# Designing a minibinder against a MarR family regulator

The target is a MarR family winged helix-turn-helix transcriptional regulator from Microbacterium sp.

Target sequence: MPQSRGAPEPLAGEVDLVIGGWRHELPDVDFSPLEVFSRLRRLAAALQTERARSFERAGLETGEFEILSSLCVAPHGTSTPSELSALTRTPSATMANRAERLEQRGYVKRRWNPDDTRSRIVRITPEGRQAAERGMRELVAAETRMLGALSAEQRAQLVELLRVLGAEPEARKAHETTRSR

Starting binder: DAELEAEVEALIAGMTDEERYAMYRAAHKLYFKRVADGDTSLSPAEFRIVRAKYRVLARWLEENHPGLLQL

Computed backbone of the complex, before any changes:
Amino acid sequence: MPQSRGAPEPLAGEVDLVIGGWRHELPDVDFSPLEVFSRLRRLAAALQTERARSFERAGLETGEFEILSSLCVAPHGTSTPSELSALTRTPSATMANRAERLEQRGYVKRRWNPDDTRSRIVRITPEGRQAAERGMRELVAAETRMLGALSAEQRAQLVELLRVLGAEPEARKAHETTRSR
Amino acid sequence: DAELEAEVEALIAGMTDEERYAMYRAAHKLYFKRVADGDTSLSPAEFRIVRAKYRVLARWLEENHPGLLQL
């Protein structure tokens, strides 16, 4: 059974049900693209939920982990709210609130930039780095479990297929639209 | 300094994005060693160049690779 109708688990059958209905309405249309992207969309939503749970086990909200993770990979654990906003696609007001909360938790320190008094320098603390490392370990463990049905070869094939799909230079033309702040 | 930033813009125009990102990270490191850590190993002239590189490349990154660090 190739993309067999007889193989799906009860919850996995939702895509087949919806596409089956449309094949009845439009019998001449090839719906194979929707078989891929409908499943990818559902998987992405499930992934987002599991990631939030992973960060929660490390004592972090998703937005907190994103900031701490970005600082962990920054040279010297240092950045600015403007860079963090751009690098995480977080609005400026939201970033300011999150950085203040992280500082109250002892995970970052903020100070004025002596070279630009209109901006702040944000630096991760040792406690913040430890929290981000716990969050990353939880994330990797959870995503490893989600991949549990795939062999190592299948995981490598999936990575390569996703690289091919993502190769389109979306950033170039999509950039003409105004970026959110 | 506007002239230094213009020179940096011209310099990076012929680079790949990978090369620009590597230069961004190097400039970022040196810039914050000075302004966050007080490291004075760079002369004033050297620091002006680092600052120009950092500012130009940070702007380039924001404009061309928003969301780069999202997992």

All structures and changes in binding described here come from computation, not from measurement.

## Helix 2 and its neighbours in helix 3

The first mutant is F32K/L61F/E63Q. The binder's Phe32 rests against the target's Thr78, Thr80 and Ile121, its Leu61 meets target Leu87, and its Glu63 has no lasting partner. Predicted affinity is much lower, and the model cannot place the binder reliably. Putting a charge on a partly nonpolar patch or crowding Leu87 could each be responsible.

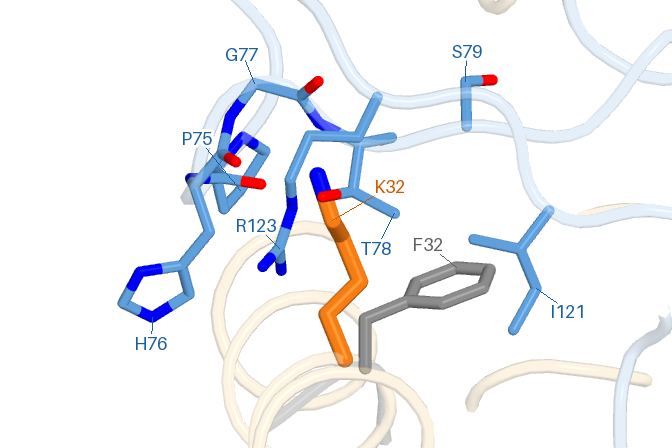
F32K laid onto the parent's pose near target Thr78, Ser79 and Ile121, with the old side chain gray, the new one orange and target residues blue. Here and below, any dashes link polar atoms that lie close in one sampled model; the text counts only contacts that most of the models share.

Y24T/V35Y/E63N changes Tyr24, which hydrogen bonds to target Glu83, and Val35, which lies against target Pro114 and Asp115, along with Glu63. The modelled interface deteriorates sharply, leaving no trustworthy pose. Threonine is probably too short to reach Glu83, and tyrosine may be too bulky for the valine's place.

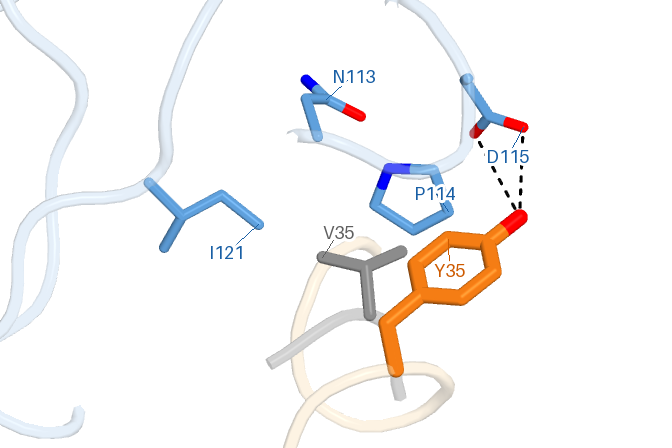
V35Y beside target Pro114, Asp115 and Ile121.

In H28K/K29S/E62V, the outgoing His28 touches target Pro75 and hydrogen bonds to the Thr78 backbone, Lys29 lies on target Pro75 and His76, and Glu62 meets target Ala86. This mutant is predicted to bind better and becomes the parent sequence.

Lys28 keeps the Pro75 contact, hydrogen bonds to target Ser79 and forms a salt bridge with target Glu83. Ser29 hydrogen bonds to His76, and Val62 covers Ala86 and Leu87. A positive charge beside the carboxylate and a nonpolar group on nonpolar residues both make sense, and seem to outweigh some packing lost elsewhere, but their contributions cannot be separated.

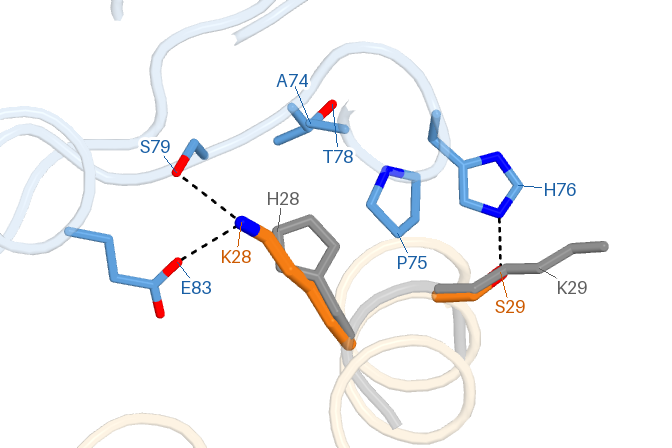
H28K and K29S with target Pro75, His76, Ser79 and Glu83.

K33A trims a binder lysine that leans on target His76. Predicted affinity is higher, so the mutation is carried forward. Ala33 hardly reaches His76, while binder Ala36 regains contact with target Ile121. Perhaps removing a long, flexible side chain lets the helix settle more comfortably.

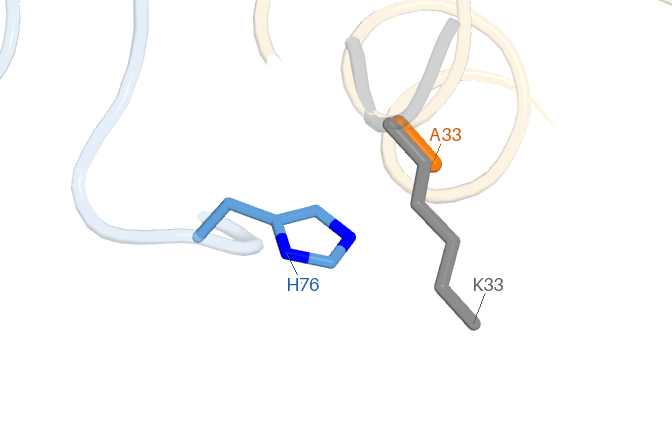
K33A next to target His76.

Y24F removes only the hydroxyl through which Tyr24 bonds to target Glu83. The change is predicted to destabilize the complex. Phe24 merely grazes Glu83, and a backbone bond between binder Leu68 and target Leu87 also disappears. The carboxylate apparently needs a hydrogen bond donor here, which a bare ring cannot supply.

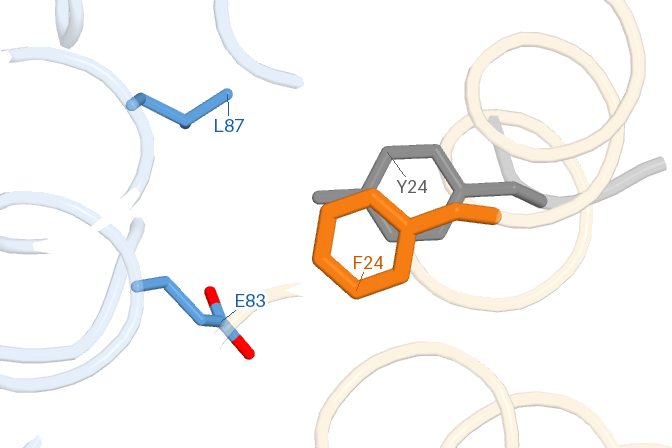
Y24F near target Glu83 and Leu87.

F32L/A36N replaces Phe32, now on target Thr78 and Ile121, and Ala36, which touches Ile121 and bonds to target Arg111 through its backbone. The modelled interface deteriorates. Leu32 keeps the same partners, and Asn36 still meets Ile121 but loses the Arg111 bond. Either that loss or leucine's smaller surface might explain the result.

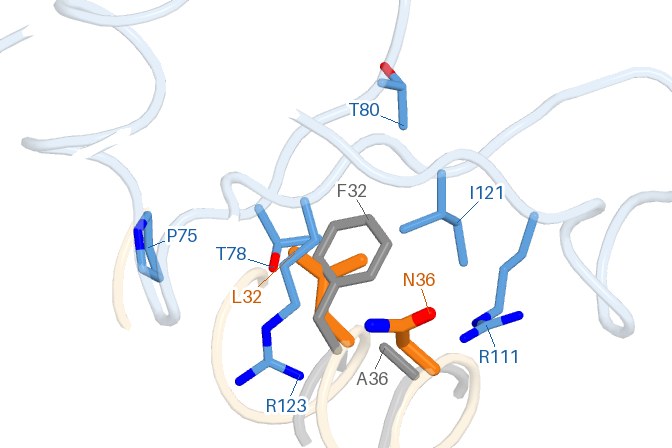
F32L and A36N among target Thr78, Arg111 and Ile121.

## Contacts around target Asp115 and Pro75

R25E/Y31F/L61M involves three contacting binder residues. Arg25 bonds to the backbone of target Val73 and lies on Pro75, Tyr31 hydrogen bonds to target Asn113 and Asp115, and Leu61 meets target Leu87. The mutant is predicted to bind far worse, with no dependable pose. Losing the Tyr31 hydroxyl is a plausible cause, though the charge reversal and the methionine may also matter.

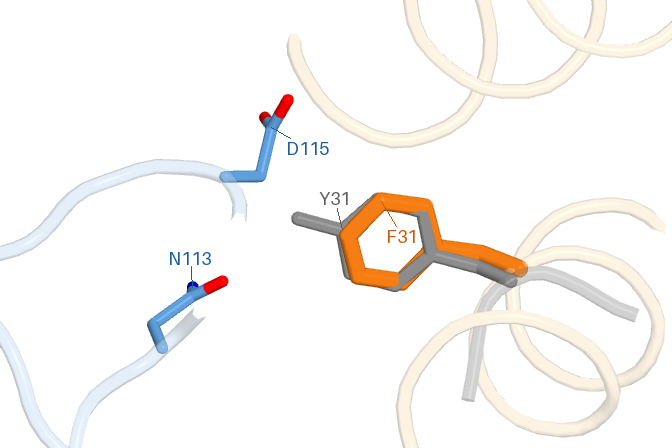
Y31F facing target Asn113 and Asp115.

Y31L/F47L exchanges Tyr31, with its bonds to Asn113 and Asp115, and binder Phe47, which also sits against Asp115. Predicted affinity is far lower, and the binder's position becomes uncertain. Leucines offer neither a hydroxyl nor a broad ring, so this target loop probably loses both polar and packing support.

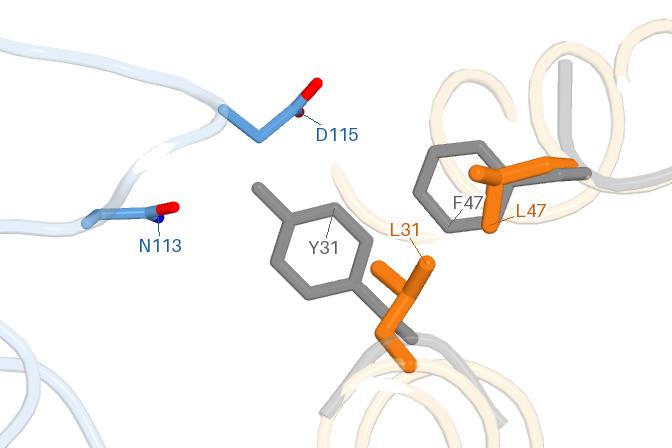
Y31L and F47L laid onto the parent's pose beside target Asn113 and Asp115.

R25S/L61I/E63K returns to Arg25 at target Val73 and Pro75, Leu61 at target Leu87, and the unpartnered Glu63. It is predicted to bind worse than the parent sequence. Ser25 loses the Val73 bond and scarcely meets Pro75, Ile61 still touches Leu87, and Lys63 finds no regular partner. Reduced cover over Pro75 may contribute, as may loss of the backbone bond between binder Leu68 and Leu87.

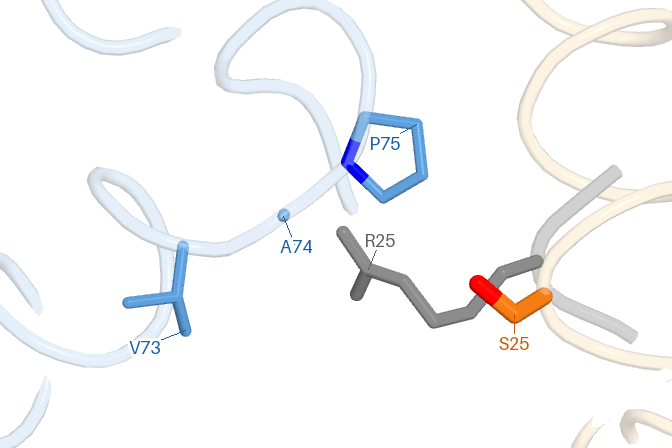
R25S near target Val73, Ala74 and Pro75.

## The binder's tail and the surface from Thr78 to Arg89

V35A/L69I alters Val35, which contacts target Pro114 and Asp115 and has a backbone bond to Arg111, and Leu69, which touches target Ser70 and pairs backbones with Leu87. The pair is predicted to destabilize the complex severely, and no convincing pose emerges. Alanine may leave a gap, while isoleucine's branching near the main chain may hinder the backbone pairing.

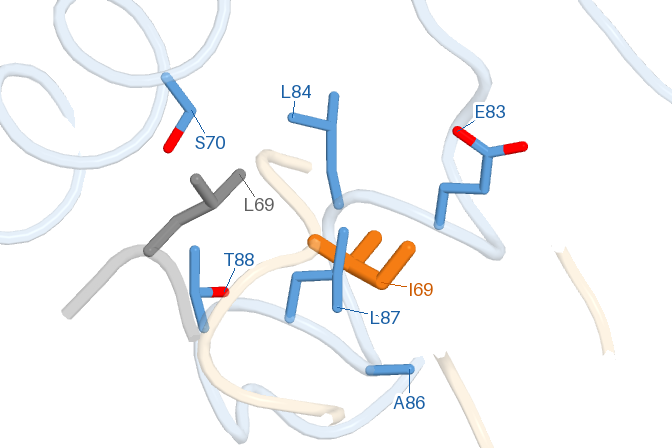
L69I laid onto the parent's pose near target Ser70, Leu87 and Thr88.

A58S/L69G combines a change at binder Ala58, which only brushes target Glu83, with removal of the Leu69 side chain from target Ser70 and Leu87. The modelled interface improves, and this becomes the parent sequence.

Ser58 adds a hydrogen bond to Glu83, and Gly69 preserves the backbone bond to Leu87. Binder Leu68 trades its own backbone bond to Leu87 for packing against it, and binder Gln70 loses a bond to target Arg89. The new donor, a more flexible tail or both could account for the gain. Evidently position 69 can do without a large side chain.

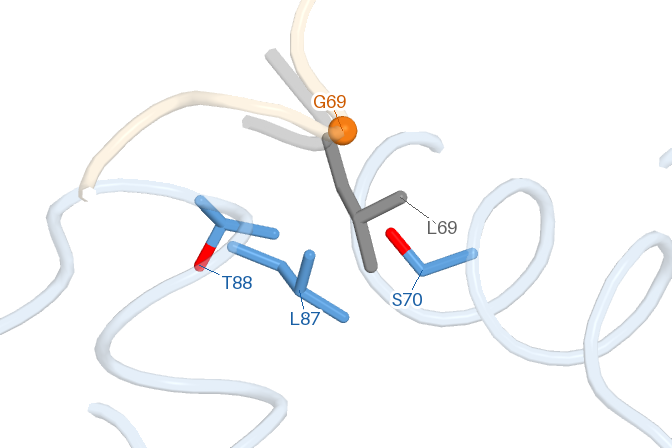
L69G with target Ser70, Leu87 and Thr88.

F32M/V62D swaps Phe32, on target Thr78 and Ile121, and Val62, now on target Glu83 and Ala86. Predicted affinity is much lower. Met32 contacts Thr78 and Ser79 but leaves Ile121, Asp62 retains only Ala86, and Ser58 no longer bonds to Glu83. Repulsion between Asp62 and Glu83 is a reasonable suspect, alongside the missing ring.

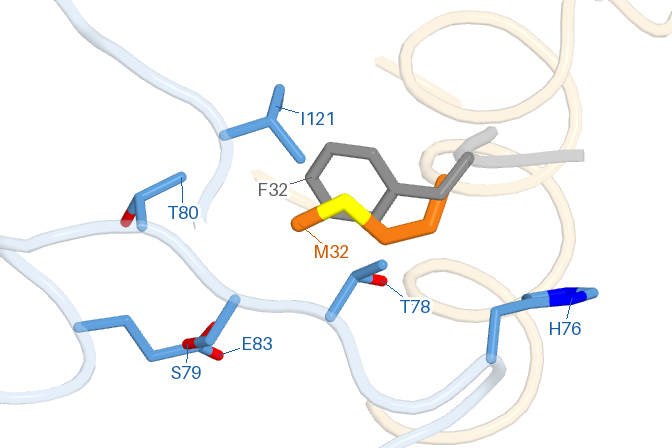
F32M near target Thr78, Ser79 and Ile121.

R25M tests Arg25 alone, with its bond to the target's Val73 backbone and its contact with Pro75. Predicted affinity is essentially unchanged, and the parent sequence stays. Met25 loses the bond but still covers Pro75, while binder Gln70 regains its bond to target Arg89. A side chain long enough to reach the proline seems to matter more than the positive charge.

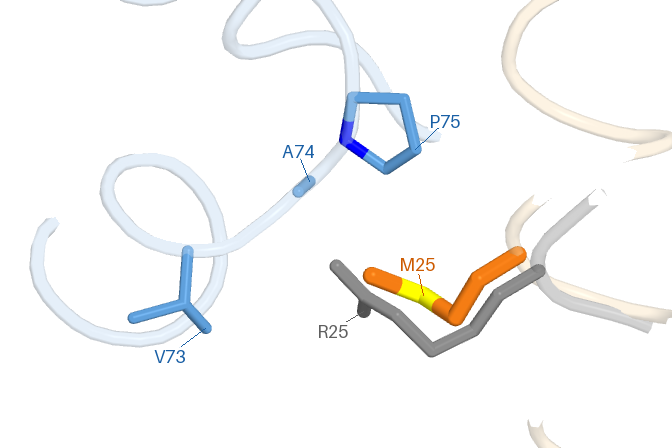
R25M beside target Val73 and Pro75.

K28R/F32Y enlarges two binder residues. Lys28 engages target Pro75, Thr78, Ser79 and Glu83, and Phe32 covers target Thr78 and Ile121. This mutant is predicted to bind much worse. Arg28 keeps the hydrogen bonds and salt bridge but leaves Pro75, and Tyr32 adds contacts with target His76 and Ser79. However, Ser58 loses its bond to Glu83, and binder Tyr24 and Tyr54 stop packing against it. The extra bulk may disturb the arrangement around that glutamate.

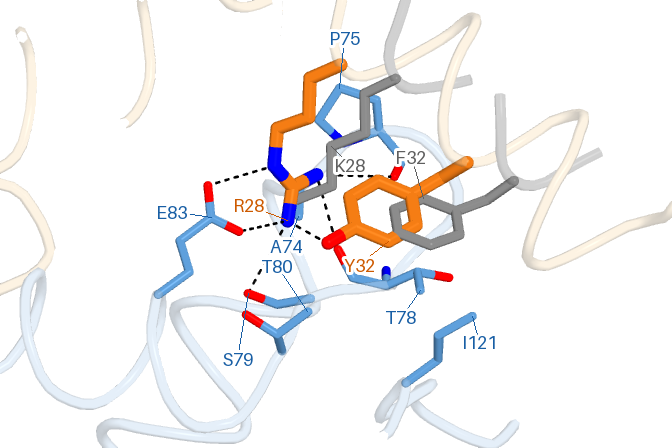
K28R and F32Y among target Pro75, Thr78, Ser79, Glu83 and Ile121.

G67S adds a side chain to the tail's Gly67, whose backbone bonds to that of target Ala86. The modelled interface deteriorates greatly. Ser67 loses this bond and makes only faint contact with target Leu87 and Arg89. Binder Pro66 also loses its bond to Arg89, and Leu68 comes off Leu87. The tail probably needs a backbone shape or close approach that glycine allows and serine does not.

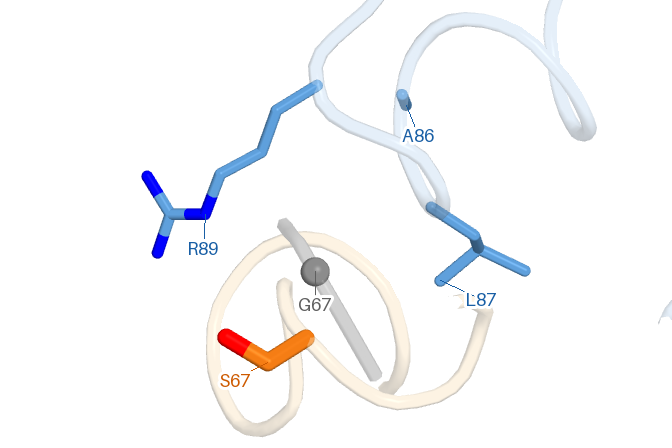
G67S near target Ala86, Leu87 and Arg89.

H65L replaces a binder loop histidine that just skims target Ala86. The mutant is predicted to bind about as well as the parent sequence and is not kept. Leu65 has no consistent target partner, although Gln70 again bonds to target Arg89. Position 65 seems too peripheral for this swap to matter.

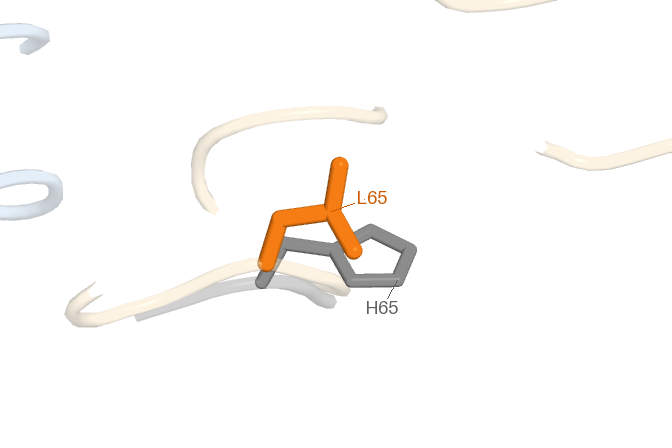
H65L, with no target residue close enough to be drawn.

## What this target wants from a binder

The best design carries H28K/K29S/K33A/A58S/E62V/L69G. It has a confidently modelled interface and is predicted to bind far better than the starting binder.

Final sequence: DAELEAEVEALIAGMTDEERYAMYRAAKSLYFARVADGDTSLSPAEFRIVRAKYRVLSRWLVENHPGLGQL

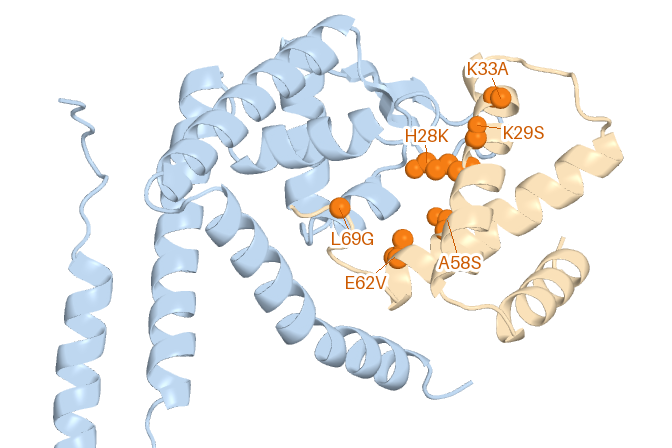
The whole final complex, with the target pale blue, the binder pale orange and the side chains that differ from the start as orange spheres.

The predictions favor surrounding target Glu83 with donors from the binder's Tyr24, Lys28, Ser58 and Tyr54, with the Tyr24 hydroxyl tested most directly. Target Asp115 is held by binder Tyr31, Val35, Phe47, Arg51 and Arg55, and binder Asp37 pairs with target Arg123. Tyr54, both arginines and Asp37 were never varied, so their roles rest on the modelled contacts alone.

For packing, the models favor binder Phe32 over target Thr78 and Ile121, a long side chain at 25 over target Pro75, and nonpolar Leu61 and Val62 by target Leu87 and Ala86. Small residues at binder positions 29 and 33 suit the area around target His76. In the tail, Gly67 and Gly69 pair backbones with target Ala86 and Leu87.

The clearest things to avoid are a side chain at 67 and loss of the hydroxyl at 24. The predictions also disfavor an acid at 62 and replacing Tyr31, Phe32, Val35 or Leu61, although that evidence comes only from mutants with several changes.